# Replacements in a nanobody directed at Eikenella corrodens RodA

Target, rod shape-determining protein RodA from Eikenella corrodens: MLIQEHQPTSACHIDHYQPGQIEIDGHTYRQAVLLDGGGGVQTVNLHSAAELQAADLALAAASRPEVILIGTGERQQFLHPRIAAAASGIGVECMHTAAAVRTYLLLQSEGRRIWAWLWP

Starting nanobody, numbered sequentially along the chain: DVQLVESGGGVVQPGGSLRLSCVASGYTGVFDIMGWYRQAPGKEREKVAHIYSNGRTYYADSAKGRFTISRDESKNTVYLQMNSLRPEDTAAYYCRAMDFDTITAYWGQGTLVTVSS

In silico complex, binder last:
Amino acid sequence: MLIQEHQPTSACHIDHYQPGQIEIDGHTYRQAVLLDGGGGVQTVNLHSAAELQAADLALAAASRPEVILIGTGERQQFLHPRIAAAASGIGVECMHTAAAVRTYLLLQSEGRRIWAWLWP
Amino acid sequence: DVQLVESGGGVVQPGGSLRLSCVASGYTGVFDIMGWYRQAPGKEREKVAHIYSNGRTYYADSAKGRFTISRDESKNTVYLQMNSLRPEDTAAYYCRAMDFDTITAYWGQGTLVTVSS
Repeated sequence: MLIQEHQPTSACHIDHYQPGQIEIDGHTYRQAVLLDGGGGVQTVNLHSAAELQAADLALAAASRPEVILIGTGERQQFLHPRIAAAASGIGVECMHTAAAVRTYLLLQSEGRRIWAWLWP
Repeated sequence: DVQLVESGGGVVQPGGSLRLSCVASGYTGVFDIMGWYRQAPGKEREKVAHIYSNGRTYYADSAKGRFTISRDESKNTVYLQMNSLRPEDTAAYYCRAMDFDTITAYWGQGTLVTVSS
């Protein structure tokens, strides 16, 4: 007996990315955004992924995404292992934002639930 | 250079059906996602349905059970079969397509659907 997960009532779609800006559902963001896996988009008042804390990762993990994606901007940045461990077994993938957006779109096309922080 | 051209709109009575088509030109690959949006007078544009190149679909609540999206695998063409149409479905319907590698969406010019008695 297989039960398919219900899709959210609204779907968040990334329309365009270039360094410095992300377009989502017709809106342009020039600061970090959080895509919570339920169709929501929130702006994030953190200047870089290095500012993420263990509590942020624990909160993301509590929503039970299949993966946590972190787009670190134009350049790859790394998350401290102690901070990443707070995700409690959910994979945390850090990469530059263009790659993170492509990964997000691909996983979304496969029906996966994704929590993403994206720095433009 | 990339153009999306919608067709199949028109005037129909409540309970009727229409089939919309959207043909892409000026693109040599296969779009990863194609879909339909609509905008009624005085309202924001809203998603109706989309279909990925892998066949997975999404429908807005307003479309579930009444509309069916499909695409031609050998062409960059997407269709929307609209059944049991209601006056609330009156809108301009726009085609959208996206290539994940460039992270860029393309839009058509729209086709008008009017549902009235």

All structures and binding outcomes described here were computed, and none was measured.

## CDR2 and CDR3 contacts

Given Tyr58Ile and Arg96Thr, the first trial's variant was expected to fall far short of the starting design in binding. Binder Arg96 had formed a salt bridge with target Asp15, while Tyr58 had only grazed target Thr9 and Ser10. Neither new residue held a steady contact. Losing the charge pair was a plausible cause, although the replacements were not tested separately. The starting sequence remained the working design.

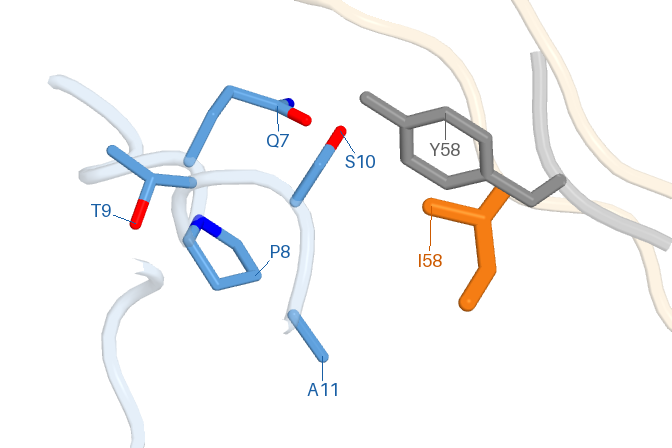
Tyr58Ile is shown with target Gln7 to Ala11, with the old side chain in gray, the new in orange and target residues in blue. Each close-up shows one of several predicted models, with close polar atoms joined by dashes; the discussion ignores those that don't recur across predictions.

With Arg56Ser and Ile103Thr, the binder ended up with much weaker predicted binding. Arg56 had hydrogen-bonded to the backbone of target Ser109 and rested against Glu110, while binder Ile103 had nestled among target His16, Tyr17, Val101 and Arg102. The variant could not be placed reliably, so any harm from shortening these side chains could only be inferred.

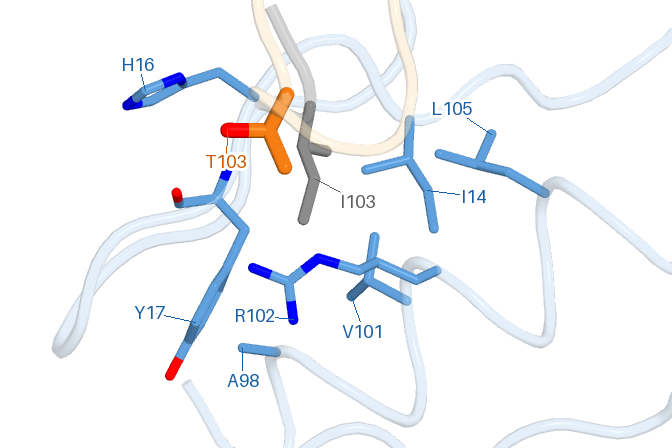
Ile103Thr is overlaid on the earlier pose, with target His16, Tyr17, Val101 and Arg102.

The Arg56Glu and Ala105Asp variant was modelled as a far worse binder than the working design, again without a dependable pose. Binder Ala105 had shared a backbone hydrogen bond with target Asp15. In the earlier arrangement, the new carboxylates would have lain near target Glu110 and Asp15, suggesting charge repulsion.

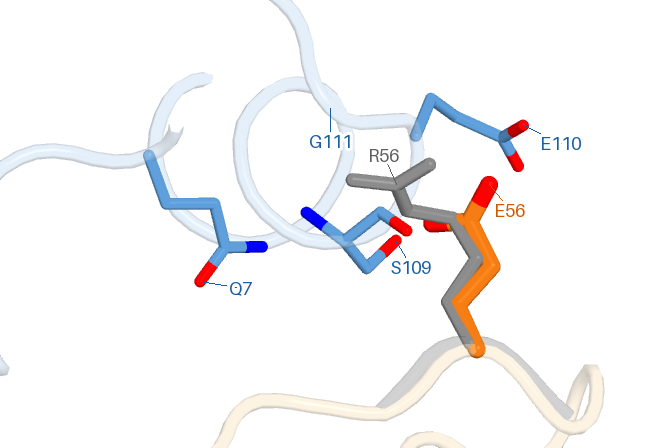
Arg56Glu is overlaid on the earlier pose, with target Ser109, Glu110 and Gly111.

With Arg56Lys, the variant likely ranked below the working design as a binder. Lysine kept the charge but only brushed target Ser109 to Gly111, losing arginine's hydrogen bond. Binder Phe100 also lost contact with target Leu106 and Ser109. Arginine's reach and broad guanidinium group apparently offered more than charge alone.

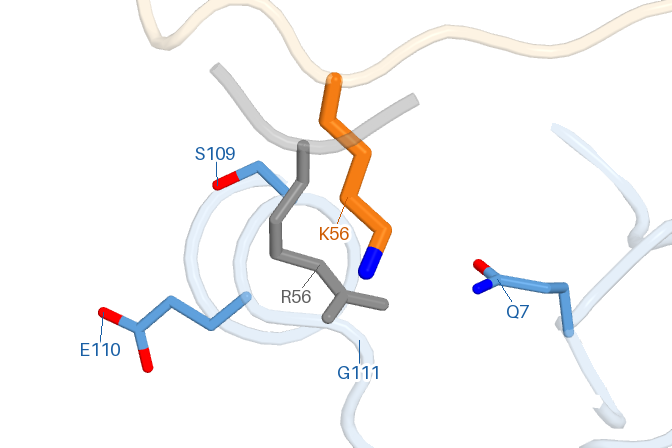
Arg56Lys is shown with target Ser109, Glu110 and Gly111.

## Positions across the three CDRs

Incorporating Val30Arg was predicted to leave affinity about the same. Neither side chain at this CDR1 position engaged the target consistently, and the replacement was not kept.

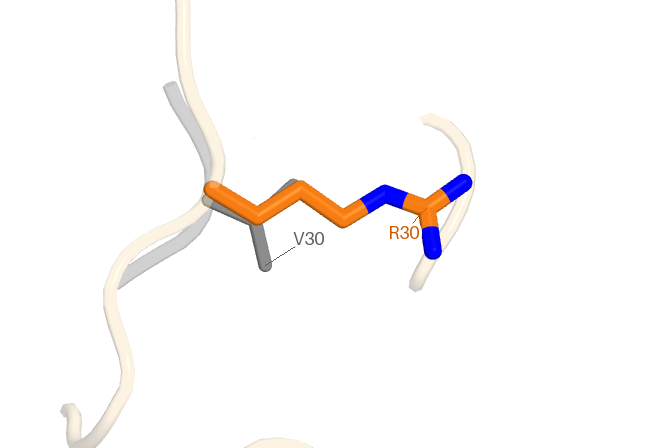
Val30Arg is shown with no target residue near enough to be drawn.

Given Phe100Tyr, the variant was expected to bind less well than the working design. Phenylalanine had lain against target Leu105, Leu106 and Ser109, whereas tyrosine retained only Leu105. The added hydroxyl probably suited this largely nonpolar helical surface poorly.

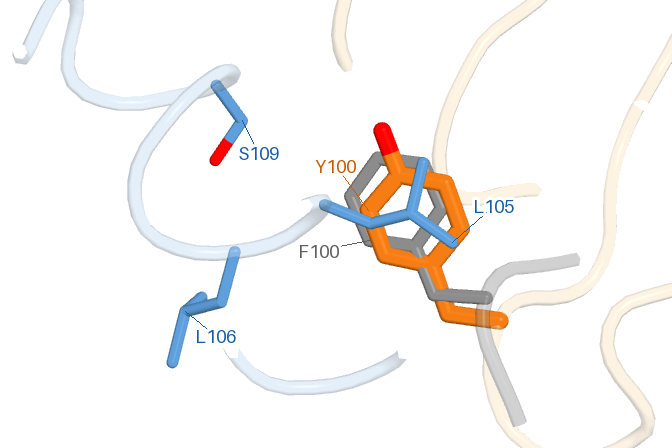
Phe100Tyr is shown with target Leu105, Leu106 and Ser109.

After His50Asn, the nanobody ended up binding far worse in the predictions. Binder His50 had both hydrogen-bonded to and pressed against target His13. The smaller amide may have been unable to do both, but no trustworthy pose was available to confirm this.

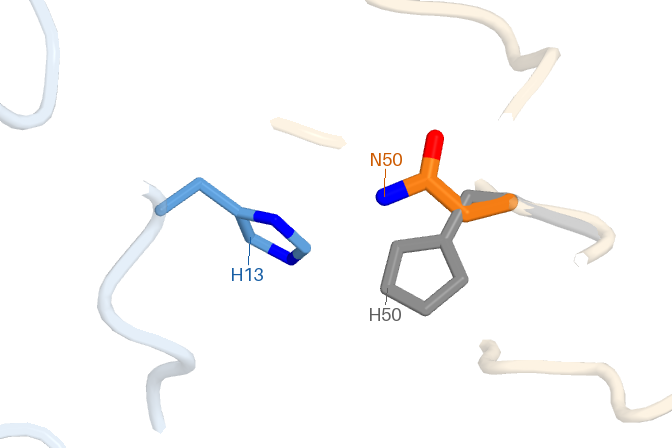
His50Asn is overlaid on the earlier pose, with target His13.

The Phe100Tyr and Ile103Leu variant was computed to be a worse binder than the working design. Tyr100 touched target Leu105 and Leu106 but not Ser109. Binder Leu103 kept its backbone hydrogen bond to target His16, but its packing shifted from His16, Tyr17, Val101 and Arg102 to just Ala98 and Val101. Since Phe100Tyr was unfavorable alone, leucine's share was uncertain.

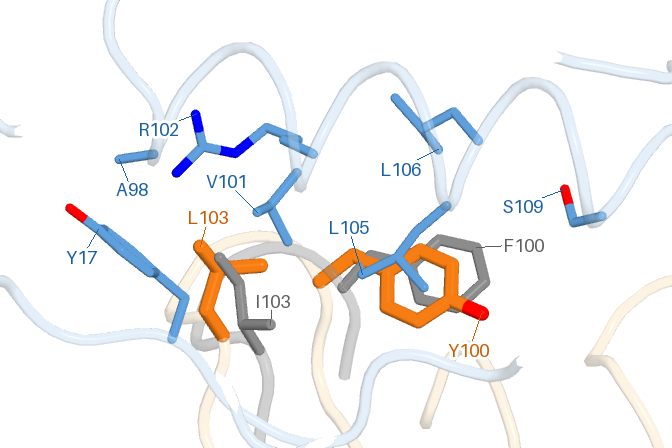
Ile103Leu and Phe100Tyr are shown with target Tyr17, Ala98, Val101, Arg102, Leu105 and Leu106.

With Phe100Tyr and Thr104Ile, predicted binding ranked far below that of the working design. Tyr100 again missed target Ser109, and binder Ile104 gave up threonine's faint contact with target Asp15 and His16. Binder Lys47 also lost its hydrogen bond to target His13. These modest changes did not readily explain so large a drop.

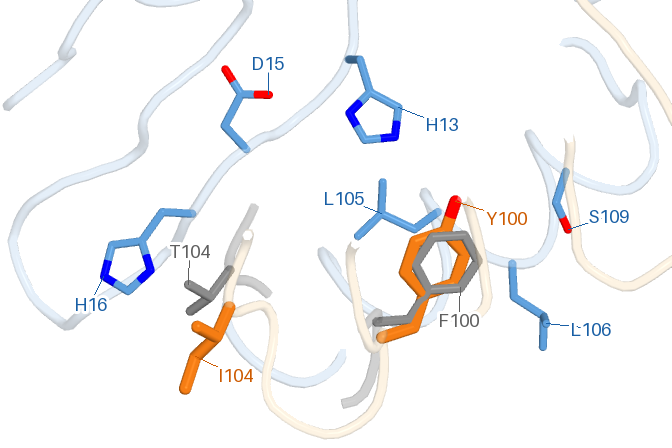
Phe100Tyr and Thr104Ile are shown with target Asp15, His16, Leu105, Leu106 and Ser109.

Incorporating Met98His reduced the predicted affinity. Methionine had leaned on target Asp15, whereas histidine hydrogen-bonded to target His13 and touched Leu105. Binder Lys47 meanwhile lost its bond to target His13. The new contacts apparently did not compensate, perhaps because flexible methionine fitted better than a rigid ring.

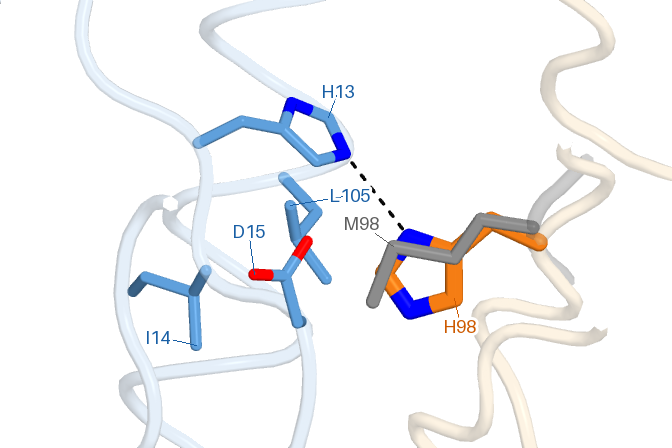
Met98His is shown with target His13, Ile14, Asp15 and Leu105.

Given Tyr52Asn, the variant was expected to surpass the working design in binding. Tyrosine's packing against target Ser109 gave way to a hydrogen bond, and the pose shifted. Binder Ile33 reached target Ser109, and binder Tyr37 gained packing and a hydrogen bond with target His13, while binder Lys47, Asn54 and Arg56 lost hydrogen bonds. The benefit may have come from this reseating as a whole. The variant became the working design.

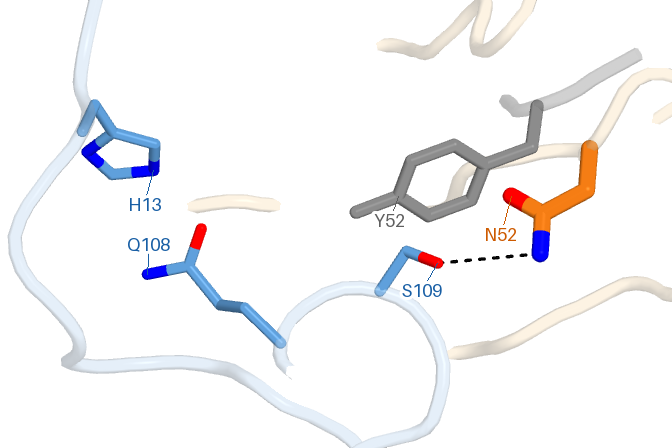
Tyr52Asn is shown with target His13, Gln108 and Ser109.

## CDR3 along the target strand and helix

With Phe100Tyr and Ile103Leu on this new background, the binder ended up with weaker modelled binding. Leu103 reproduced isoleucine's contacts, now including a backbone pairing with target Tyr17. Binder Tyr100 gained a hydrogen bond to the backbone of target Leu105 but lost Leu106, and binder Met98 left target Asp15. The extra polar bond seemed insufficient to make tyrosine suitable here.

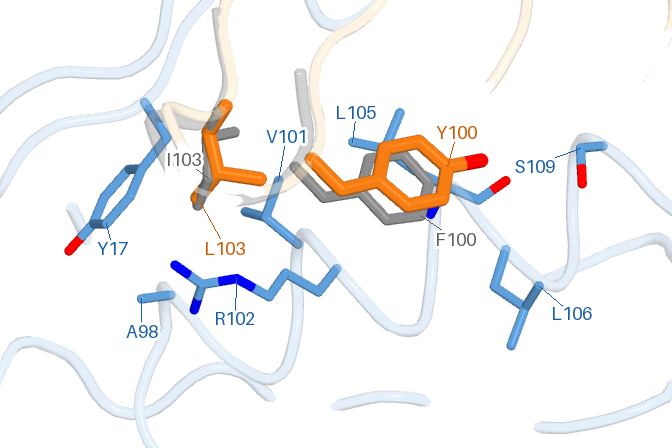
Ile103Leu and Phe100Tyr are shown with target Tyr17, Ala98, Val101, Arg102, Leu105 and Leu106.

The Met98Leu variant was predicted to be a poorer binder than the working design. Methionine had spanned target Asp15 and Leu105, but leucine reached only Leu105. Hydrogen bonds from binder Tyr37 and Asn52 to the target also disappeared. As with histidine, the result suggested a preference for a long, unbranched side chain.

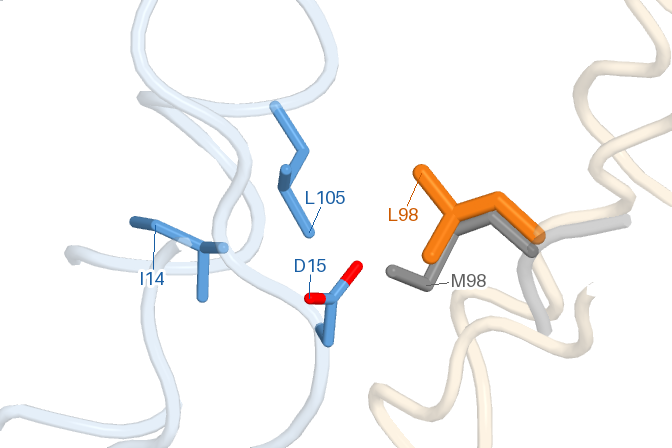
Met98Leu is shown with target Ile14, Asp15 and Leu105.

With Phe100His and Asp101Thr, the variant likely ranked below the working design as a binder. Both positions kept their backbone hydrogen bonds to target Arg102. Binder His100 retained target Leu105 but not Leu106, and binder Met98 lost target Asp15. A more polar ring at position 100 was a plausible liability, although its effect was not isolated.

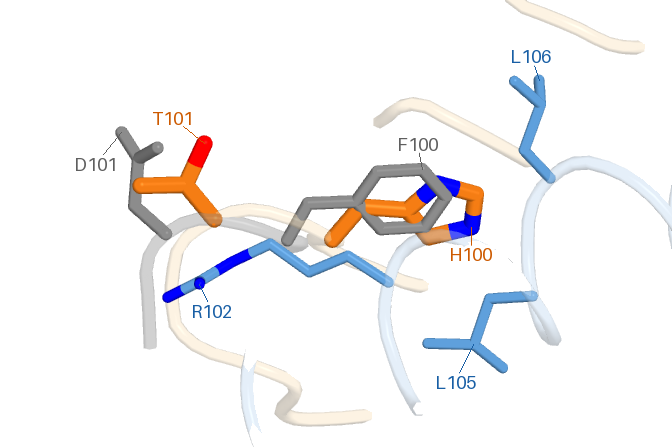
Phe100His and Asp101Thr are shown with target Arg102, Leu105 and Leu106.

## The target helix toward Glu110

Incorporating Tyr58Glu and Ile103Leu lowered the computed affinity. Tyr58 had contacted target Glu5, Ser109 and Glu110, whereas glutamate lay against Glu110 and Gly111, bringing like charges together. Binder Leu103 preserved isoleucine's contacts, but binder Asp101 lost its backbone bond to target Arg102. Repulsion may have contributed, though a cost from leucine could not be excluded.

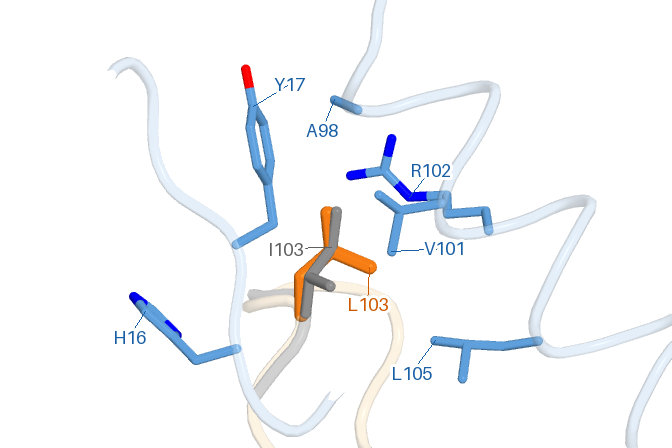
Ile103Leu is shown with target His16, Tyr17, Ala98, Val101 and Arg102.

Given Tyr58Val and Phe100Leu, the variant was expected to bind better than the working design. Val58 only skimmed target Ser109 to Gly111, while binder Arg56 settled against target Glu110. Binder Leu100 kept the backbone bond to target Arg102 and the contact with Leu105, though not Leu106. Smaller nonpolar side chains may have eased the fit, but neither could be credited alone. Both were carried forward.

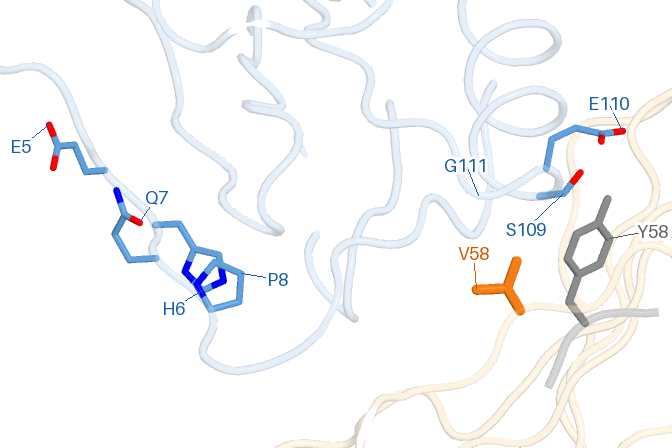
Tyr58Val is shown with target Glu5 to Pro8 and Ser109 to Gly111.

After Leu100Ser, the nanobody ended up with poorer predicted binding. Serine preserved the backbone bond to target Arg102 but lost the packing against Leu105, which supported the inference that this position benefited from a hydrophobic side chain.

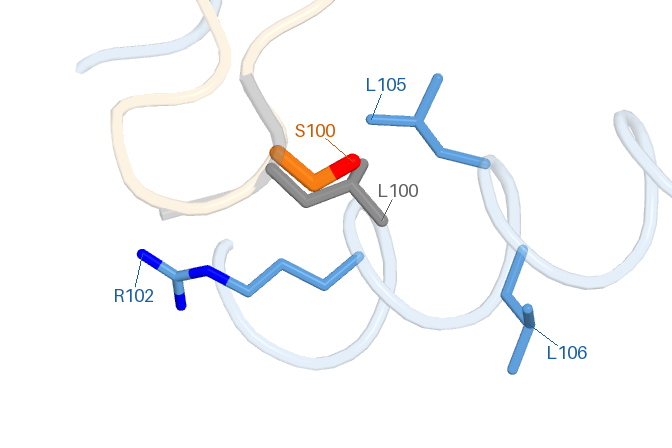
Leu100Ser is shown with target Arg102, Leu105 and Leu106.

The Asn52Phe and Asn54Asp variant was modelled as a better binder than the working design. Phe52 exchanged asparagine's hydrogen bonds to target Ser109 and Glu110 for packing against both residues and Leu106. Binder position 54 went from a glancing contact with target Glu110 to no persistent contact. Binder Ile33 and Val58 gained packing against target Leu106 and Glu110, respectively, and binder Lys47 bonded to the backbone of target Gln108. Broader coverage of the helix plausibly helped, although the replacements were not separated. Both were kept.

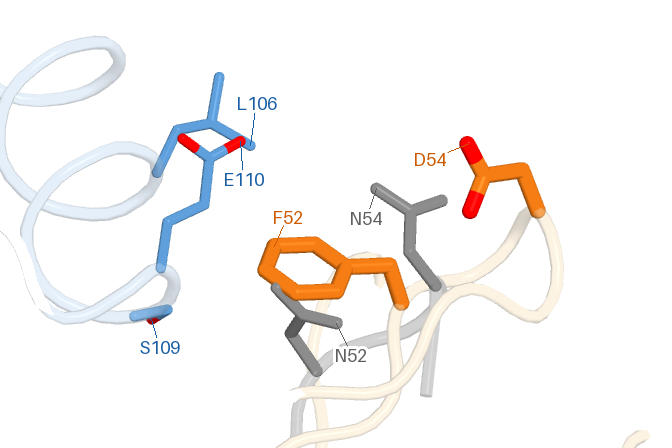
Asn52Phe and Asn54Asp are shown with target Leu106, Ser109 and Glu110.

## The whole interface

The best design carried Tyr52Phe, Asn54Asp, Tyr58Val and Phe100Leu relative to the start. It was predicted to bind far better than the starting nanobody, with a confidently modelled interface.

Final sequence: DVQLVESGGGVVQPGGSLRLSCVASGYTGVFDIMGWYRQAPGKEREKVAHIFSDGRTVYADSAKGRFTISRDESKNTVYLQMNSLRPEDTAAYYCRAMDLDTITAYWGQGTLVTVSS

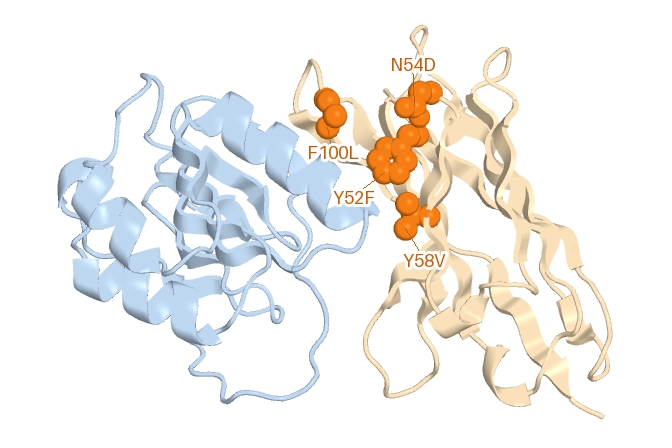
The final complex is shown with the target in pale blue, the binder in pale orange and side chains that differ from the start as orange spheres.

The predictions favored a binder that engaged both the target's Asp15 to Tyr17 strand and its Ala98 to Glu110 helix. Along the strand, binder Ile103 and Ala105 supplied backbone hydrogen bonds, and Arg96 supplied a positive partner for target Asp15. Binder Ile103 also wedged its hydrophobic side chain between strand and helix, while framework Tyr37 and Trp107 packed against target His13. Along the helix, the favored binder had flexible methionine at 98, nonpolar leucine at 100, hydrogen-bonding histidine at 50 and arginine at 56, which formed a salt bridge with target Glu110. At binder position 52, asparagine had improved on tyrosine, but the best combination used phenylalanine alongside Asp54 and a small Val58.

The predictions disfavored polar side chains at binder position 100, histidine or leucine at 98, asparagine at 50 and even lysine at 56. With less certainty, because the replacements came in pairs, they also argued against replacing Arg96, Ile103 or Thr104, and against acidic residues at 56, 58 or 105, close to the target's own carboxylates.